The target here is a putative zinc-finger domain-containing protein from Burkholderiales, and the binder is an 85-residue minibinder that lies across a helical surface of it. The binding effects described below were all predicted, by scoring interfaces that were themselves modelled; nothing was measured.

Target sequence: MNYPLRRTCREVAALILAREDRALTPAERLAVRIHFLVCKACPNFAQEVRTMRQALDGWRNYRDAQE

Starting design: DKKLEKEFKKLAKKLEKKVNKMKNKKAKKILKKIVKLIKEDFKKRKKRLEEALKFTGDDEEVENEKIHFEFFLKWEIKEMKELLQ

Computed backbone of the complex, before any changes:
Amino acid sequence: MNYPLRRTCREVAALILAREDRALTPAERLAVRIHFLVCKACPNFAQEVRTMRQALDGWRNYRDAQE
Amino acid sequence: DKKLEKEFKKLAKKLEKKVNKMKNKKAKKILKKIVKLIKEDFKKRKKRLEEALKFTGDDEEVENEKIHFEFFLKWEIKEMKELLQ
Repeated sequence: MNYPLRRTCREVAALILAREDRALTPAERLAVRIHFLVCKACPNFAQEVRTMRQALDGWRNYRDAQE
Repeated sequence: DKKLEKEFKKLAKKLEKKVNKMKNKKAKKILKKIVKLIKEDFKKRKKRLEEALKFTGDDEEVENEKIHFEFFLKWEIKEMKELLQ
């Protein structure tokens, strides 16, 4: 927590979800990348978030086309 | 958290019922895929957490799976509430 580039799994999971709504800063992107080197679970979490997001985007695109 | 799981299951059941009653076939098909994915993700994540708990020798792995389960449930609850509007 005390070092800007080292982040806990909780912080990285929050960033993975936040990046679905906003662009991450270069420091945030680097911190996530570094964390993926030492954590096996967070890359899996990120992939699963992306899969669900793609399905939700499919609905949003359909809905928006009908308006 | 058992309270979070209870809310998730309640919302997933409500959403599934609403989607099953829809008359617009194309919209219904798209939303059924989302409901299926939501239910499959819950089962997969719950199983993964249960397996991590059985292997008590890696407390960090268990904690990471708990964090991911909690965060994904909270995110999906938010998304389901929006779909139910």

In the starting model, the binder's helices 2 and 3 did nearly all the work. On helix 2, A27, I30 and L31 lay against the target's W59, with A27 and I30 also reaching its Y62, while I34, L37 and I38 covered the target's T51, M52, A55 and L56. K44, R45 and R48 paired their positive charges with the target's E48. On helix 3, H68, F71, F72 and W75 formed a mostly aromatic strip over target residues that included A13, L17, F45, V49 and M52, and E70 formed a salt bridge with the target's R10. Each variant below was built on the running best at that point.

### Variant 1: K26E/I30A/N64D/F71L

This variant came out level with the starting design in the prediction, so none of its edits was carried forward. On helix 2, K26 had rested on the target's Y62, and E26 made only slight contact there; A30 kept W59 but gave up Y62. On helix 3, D64 still touched the target's C9, as N64 had. F71 had spanned the target's R10, A13, A14, L17 and F45, whereas L71 met only A13. Much contact disappeared without a predicted penalty, and the contacts don't explain why.

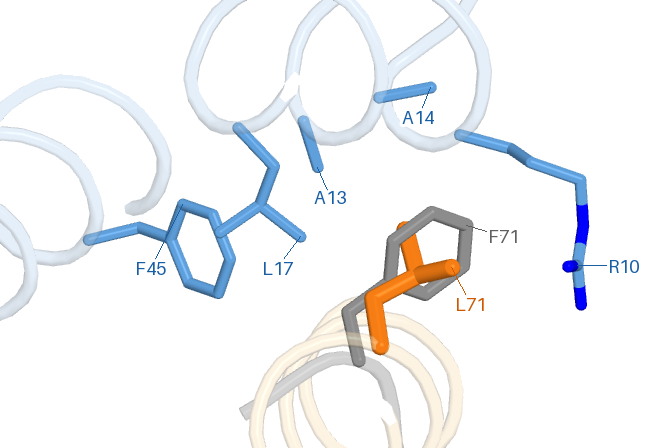
F71L on binder helix 3, with the target's R10, A13, A14, L17 and F45; the old side chain is gray, the new one orange and the target blue. These views use one predicted model apiece and draw its polar contacts as dashes; the discussion ignores those that don't recur across predictions.

### Variant 2: L31F/F71L

With these two edits the design was predicted to bind more tightly, and it became the running best, carrying F31 and L71 forward. F31, on helix 2, stayed against the target's W59, now as one aromatic ring beside another. L71 again touched only A13. Nearby, M22 gained contact with W59, and F72 with M52. A plausible reason is that an aromatic side chain suits the neighborhood of W59, though the two edits were not separated.

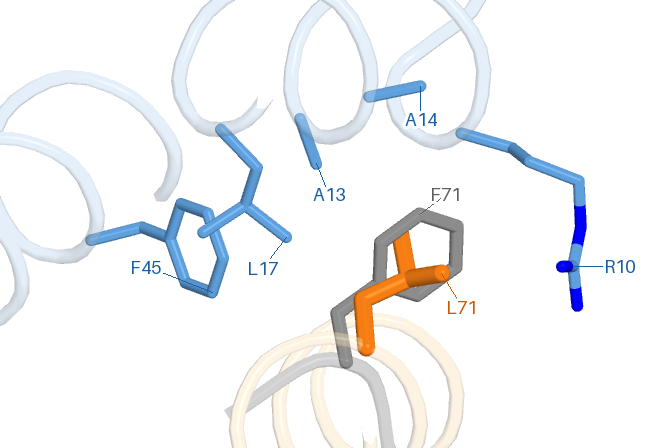
F71L on binder helix 3, beside the target's R10, A13, A14, L17 and F45.

### Variant 3: A27G/K78R

The prediction put this variant level with the running best, which stayed as it was. A27, on helix 2, had touched the target's W59 and Y62 with its small side chain. G27 has no side chain to offer, but its backbone hydrogen-bonded to Y62. On helix 3, R78 kept the salt bridge K78 had made with the target's D21, as expected when one positive charge replaces another. One kind of contact at position 27 seems to have made up for the other.

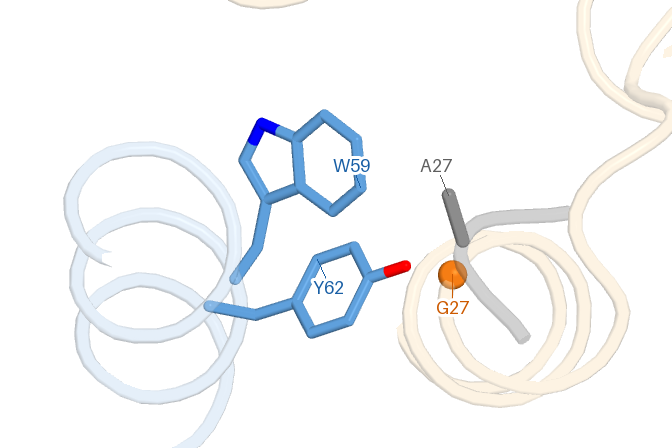
A27G on binder helix 2, facing the target's W59 and Y62.

### Variant 4: F72R/E79V

Here the design came out behind in the prediction, and both edits were dropped. F72, on helix 3, had lain against the target's F45, E48, V49 and M52. R72 lost M52, though its side chain gained a hydrogen bond to the backbone of E48. Further along the helix, V79 still touched L56 but could not form the salt bridges E79 had made with the target's R53 and R60. A charged side chain probably fits poorly among F45, V49 and M52, but the lost charge pairs may matter too.

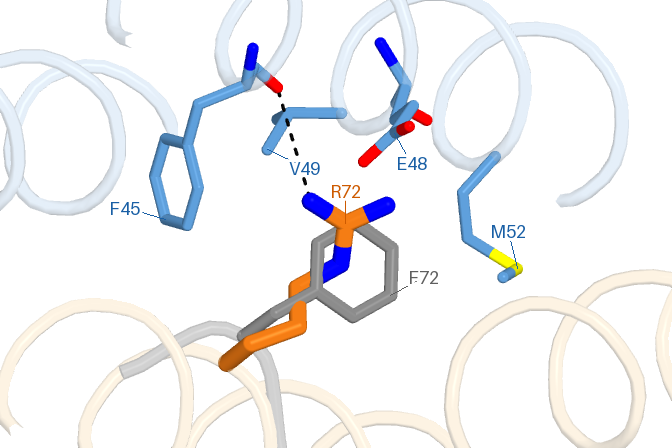
F72R on binder helix 3, with the target's F45, E48, V49 and M52.

### Variant 5: L37Y/R45Y

This pair was predicted to bind more weakly than the running best and was not kept. Both positions are on helix 2. L37 had touched only the target's M52; Y37 reached T51, M52 and A55. R45 had made slight contact with the target's E48, and Y45 rested on E48 and F45 and hydrogen-bonded to E48. Contacts at both sites grew, so they don't account for the drop. Elsewhere, M22 and A27 lost their hold on W59, and D41 lost M52.

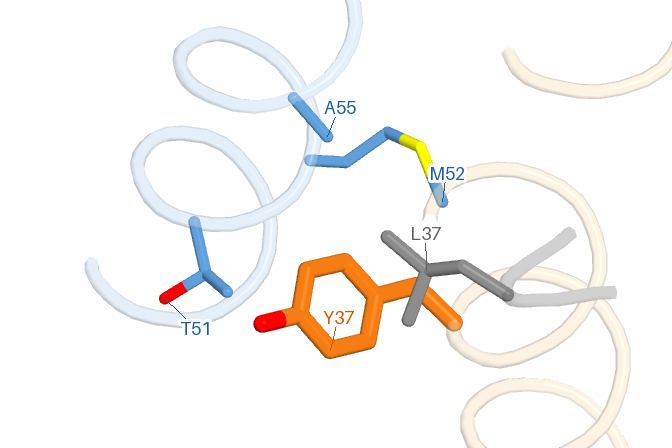
L37Y on binder helix 2, near the target's T51, M52 and A55.

### Variant 6: I30V/W75I

These edits left the design far behind in the prediction, and the running best stood. I30, on helix 2, had lain against the target's W59 and Y62; V30 held no steady contact. W75, on helix 3, had covered the target's L17, V49 and M52, and I75 kept only L17. N24 and K26 also lost their contacts with Y62. Both new side chains are smaller, which probably left target surface uncovered, but the variant can't divide the loss between them.

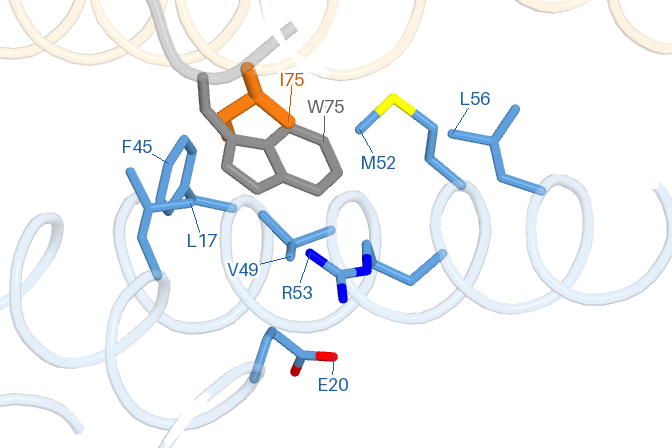
W75I on binder helix 3, with the target's L17, E20, F45, V49, M52, R53 and L56.

### Variant 7: V19I/A27G/F55Y/F72L

In the prediction this variant came out behind, and the running best was unchanged. Position 19, on helix 1, and position 55, in a loop, had no steady target contact before or after. G27 again exchanged side-chain contact with the target's W59 and Y62 for a backbone hydrogen bond to Y62. F72 had reached F45, E48, V49 and M52, while L72 kept only F45. The smaller, non-aromatic leucine is the likeliest cause, though it was not tested alone.

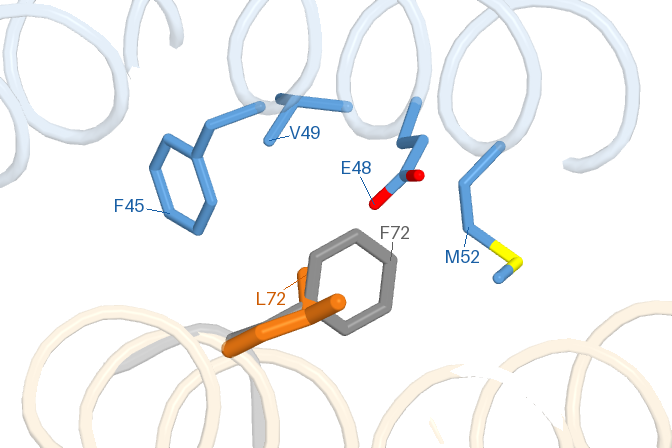
F72L on binder helix 3, against the target's F45, E48, V49 and M52.

### Variant 8: F31S/D41M/I67F/L83T

Together these edits were predicted to weaken binding, and none was carried forward. S31 still touched the target's W59 and added a hydrogen bond to it. M41 broadened D41's contact with M52 to include E48 and T51, and F67 added A13 to I67's contact with R10. T83, near the end of helix 3, gave up L56 but kept W59, and gained hydrogen bonds to R60 and, through its backbone, to R63. Small, polar serine may be a poor substitute for phenylalanine beside W59. N24 and K26 also lost Y62.

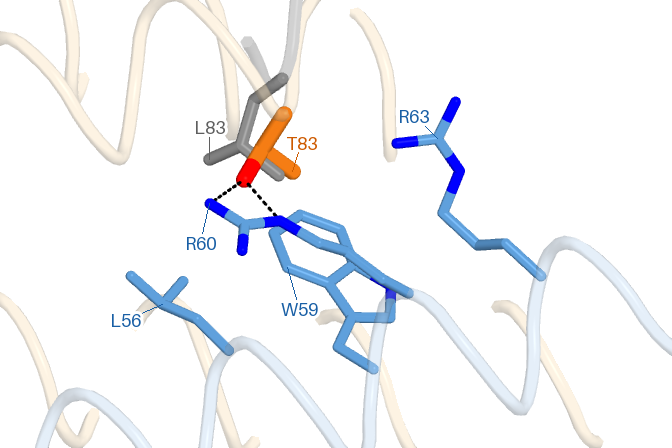
L83T on binder helix 3, with the target's L56, W59, R60 and R63.

### Variant 9: A27L/R48N/N64F/L71W

This set came out far behind in the prediction, leaving the running best in place. L27 kept the target's Y62 but lost W59. N48 has no charge, and the salt bridge R48 had made with the target's E48 was gone. F64 added A41 to the contact with C9, and W71 touched A14 and L17 instead of A13. M22, N24 and K26 all lost their former contacts. Three of the new side chains are much larger, and crowding may have shifted the binder, but no single edit can be blamed.

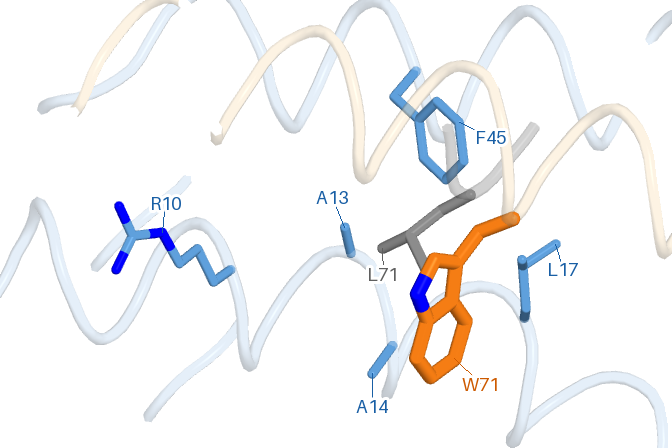
L71W on binder helix 3, beside the target's R10, A13, A14, L17 and F45.

### Variant 10: V19I/A27G/L37F/E82K

This variant was predicted to bind more tightly and became the running best, so I19, G27, F37 and K82 were all carried forward. F37, on helix 2, extended L37's contact with the target's M52 to T51 and A55. G27 made its backbone hydrogen bond to Y62, and I19 stayed clear of the target. K82, on helix 3, gave up E82's salt bridge with R60, evidently without decisive harm. V19I and A27G had already appeared in a variant that fell behind, so the larger, aromatic F37 is a reasonable candidate for the gain, but it was not isolated.

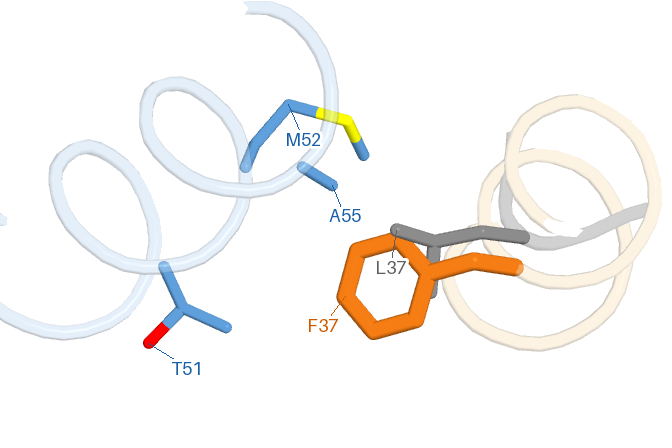
L37F on binder helix 2, with the target's T51, M52 and A55.

### Variant 11: F31L/I38F

Measured against the new running best, this pair came out behind in the prediction and was set aside. L31 restored the starting residue and still touched the target's W59. F38, also on helix 2, kept I38's contact with M52 and added L56. R45 even regained its salt bridge with the target's E48. Losing the aromatic ring next to W59 may have cost more than these contacts gave back, but F38 could equally be at fault.

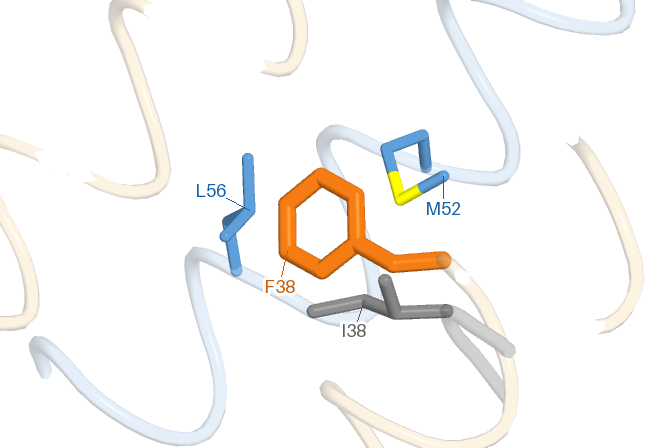
I38F on binder helix 2, near the target's M52 and L56.

### Variant 12: R45L/H68T

The prediction placed this variant far behind, and the running best held. Position 45 made only slight contact with the target's E48 either way, though leucine removed a positive charge near that acid. H68, on helix 3, had rested on the target's A41, C42 and F45, and T68 lost C42. R48 and E70 also lost their salt bridges with E48 and R10. Smaller, non-aromatic threonine may fill the site less well, but the size of the drop exceeds what the contacts explain.

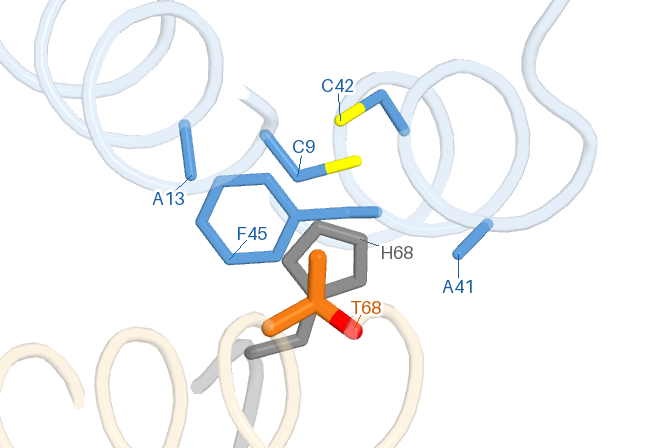
H68T on binder helix 3, with the target's C9, A13, A41, C42 and F45.

### Variant 13: F31Y/R48H/E65I/E79R

These four edits came out about level with the running best, which was kept. Y31 remained against the target's W59, still aromatic. H48 had no steady contact, so the salt bridge with the target's E48 was lost, and I65 gave up E65's slight touch on A41. On helix 3, R79 reversed the charge of E79: it lost the salt bridge with R53, formed one with the target's D21 and stayed on L56. That exchange of partners may have helped keep the balance.

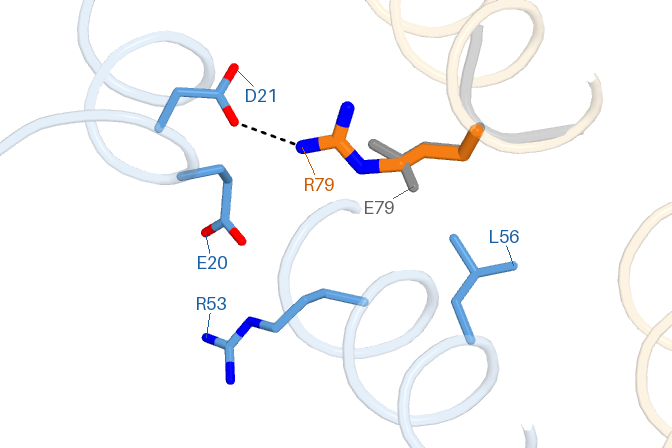
E79R on binder helix 3, with the target's E20, D21, R53 and L56.

### Variant 14: R45Q/E70N

This pair was predicted to bind more weakly, and neither edit was kept. Q45, on helix 2, turned R45's slight contact with the target's E48 into a hydrogen bond. N70, on helix 3, had no steady contact, whereas E70 had formed a salt bridge with the target's R10. Asparagine carries no charge to pair with that arginine, which may explain some of the drop, although the change at position 45 was not tested separately.

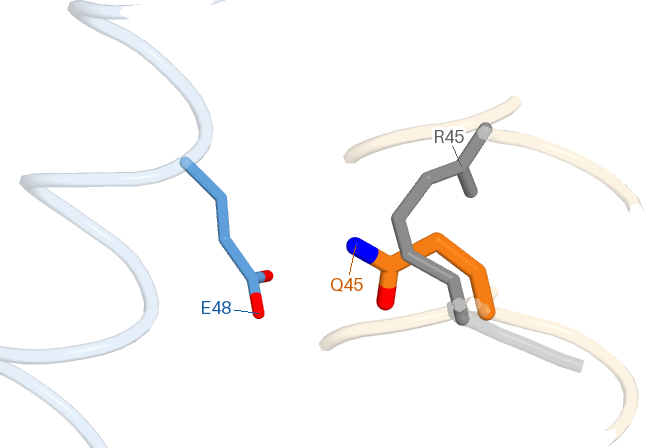
R45Q on binder helix 2, facing the target's E48.

### Variant 15: M22L/R48K/W75I/L83V

Far behind in the prediction, this variant left the running best untouched. In the running best, M22 rested on the target's W59, R48 paired with E48, W75 covered L17, V49, M52 and R53, and L83 lay on L56 and W59. For the variant, the model did not settle on a trustworthy placement, so no new contacts can be described. Three of the four edits altered nonpolar contacts, and replacing the large tryptophan is a plausible contributor.

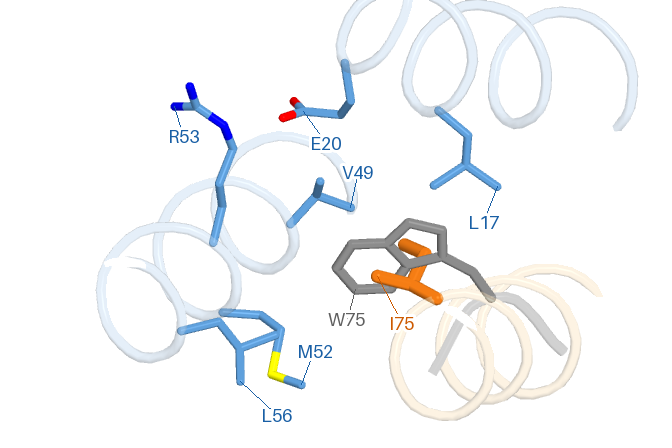
W75I on binder helix 3, with the target's L17, E20, V49, M52, R53 and L56.

### Variant 16: F31Y/L71A

The prediction showed no real difference from the running best, so that design stayed. Y31 kept its place against the target's W59. On helix 3, A71 lost L71's contact with A13 and made only faint contact with L17 and F45. E70's salt bridge with the target's R10 also disappeared, with no overall penalty here. The small alanine was apparently tolerated, which suggests that position 71 contributes little.

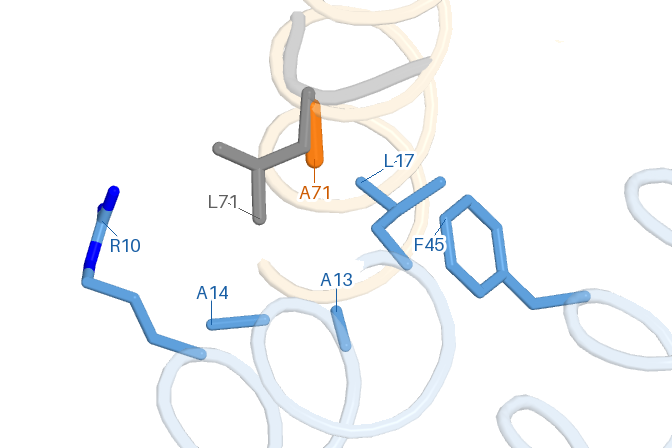
L71A on binder helix 3, among the target's R10, A13, A14, L17 and F45.

### Variant 17: G27A/F31L/F37L/W75L

This combination came out far behind, and all four edits were dropped. The first three restored starting residues on helix 2: A27 touched the target's W59 and Y62 again, L31 stayed on W59, and L37 kept T51 and M52 but lost A55. L75, on helix 3, retained only a faint touch on L17, where W75 had also covered V49, M52 and R53. Three aromatic side chains went at once, a likely reason for the loss, though their shares are unknown.

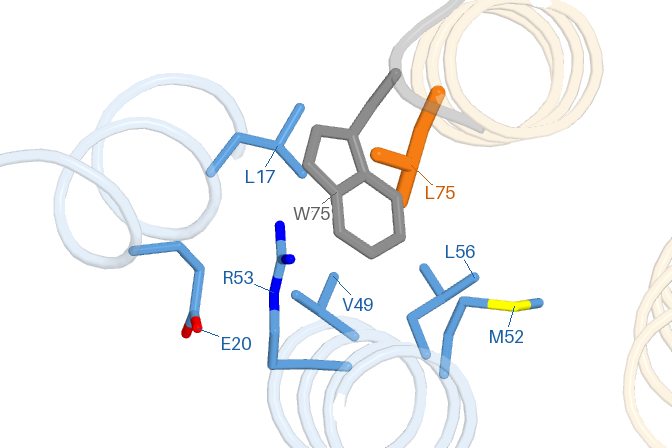
W75L on binder helix 3, with the target's L17, E20, V49, M52, R53 and L56.

### Variant 18: F31L/I38T/H68W/F72Y

This variant was predicted to bind more weakly, so the running best was retained. L31 still met the target's W59, and T38 still met M52. On helix 3, W68 exchanged C42 for C9 while keeping A41 and F45, and Y72 held F45, V49 and M52 but lost E48. N64 lost C9, and E70 lost its salt bridge with R10. The larger tryptophan may have disturbed these neighbors, but the edits can't be told apart.

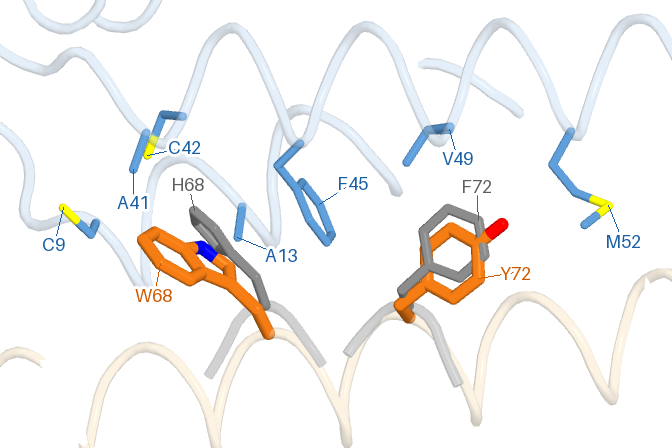
H68W and F72Y on binder helix 3, with the target's C9, A13, A41, C42, F45, V49 and M52.

### Variant 19: I34Y/W75L

With these edits the design came out far behind in the prediction, and the running best remained. Y34, on helix 2, kept the target's A55, lost W59, and gained M52 and L56. L75 made only faint contact with L17, V49 and M52, and none with R53. D41 lost M52 as well. Leucine is smaller than tryptophan and not aromatic, so weaker coverage by helix 3 is a likely contributor, alongside the untested effect of Y34.

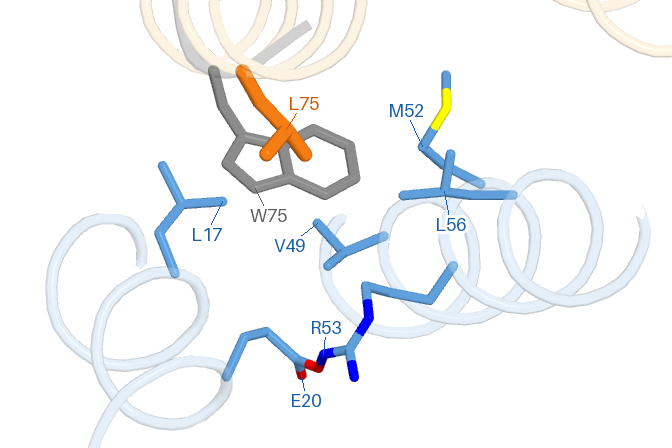
W75L on binder helix 3, near the target's L17, E20, V49, M52, R53 and L56.

### The final design

The best design overall was variant 10, which differs from the start by V19I, A27G, L31F, L37F, F71L and E82K. It is predicted to bind far more tightly than the starting design.

Final design: DKKLEKEFKKLAKKLEKKINKMKNKKGKKIFKKIVKFIKEDFKKRKKRLEEALKFTGDDEEVENEKIHFELFLKWEIKEMKKLLQ

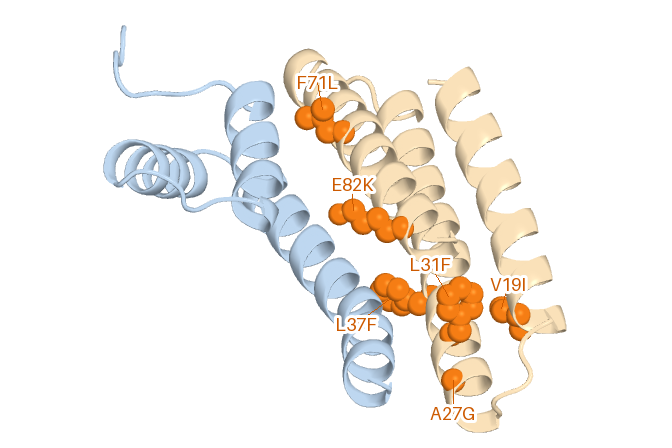
The whole final complex, with the target pale blue, the binder pale orange and the side chains that differ from the start shown as orange spheres.

### What this target wants from a binder

The predictions favor a broad, largely nonpolar and aromatic face on helices 2 and 3. Position 75 is the clearest case: tryptophan covers the target's L17, V49, M52 and R53, and every variant with isoleucine or leucine there fell far behind, though always alongside other edits. Phenylalanine also looks best at position 72, over F45, E48, V49 and M52, since arginine, leucine and tyrosine each appeared in weaker variants. Histidine at 68 is worth keeping for similar reasons.

On helix 2, position 31 wants an aromatic side chain against W59: phenylalanine or tyrosine held up, while leucine and serine came with losses. Phenylalanine at 37 is favored over T51, M52 and A55, with tyrosine in doubt. Position 27 should stay small, because glycine was accepted and leucine came with a large loss. Isoleucine at 30, 34 and 38 is the safe choice, although alanine at 30 was tolerated once.

Charge plays a less certain, supporting role. A positive residue at 48 can pair with the target's E48, and a negative one at 70 with its R10, yet each salt bridge was lost in a variant that stayed level. Position 79 accepted either glutamate or arginine, and the charge pair at 82 proved dispensable. Position 71 needs little bulk, as leucine and alanine both served.

The main things to avoid are shrinking W75, placing charge at 72, and adding several bulky side chains at once. More contacts did not reliably mean a better prediction, and most edits were tested in company, so these remain leanings rather than rules.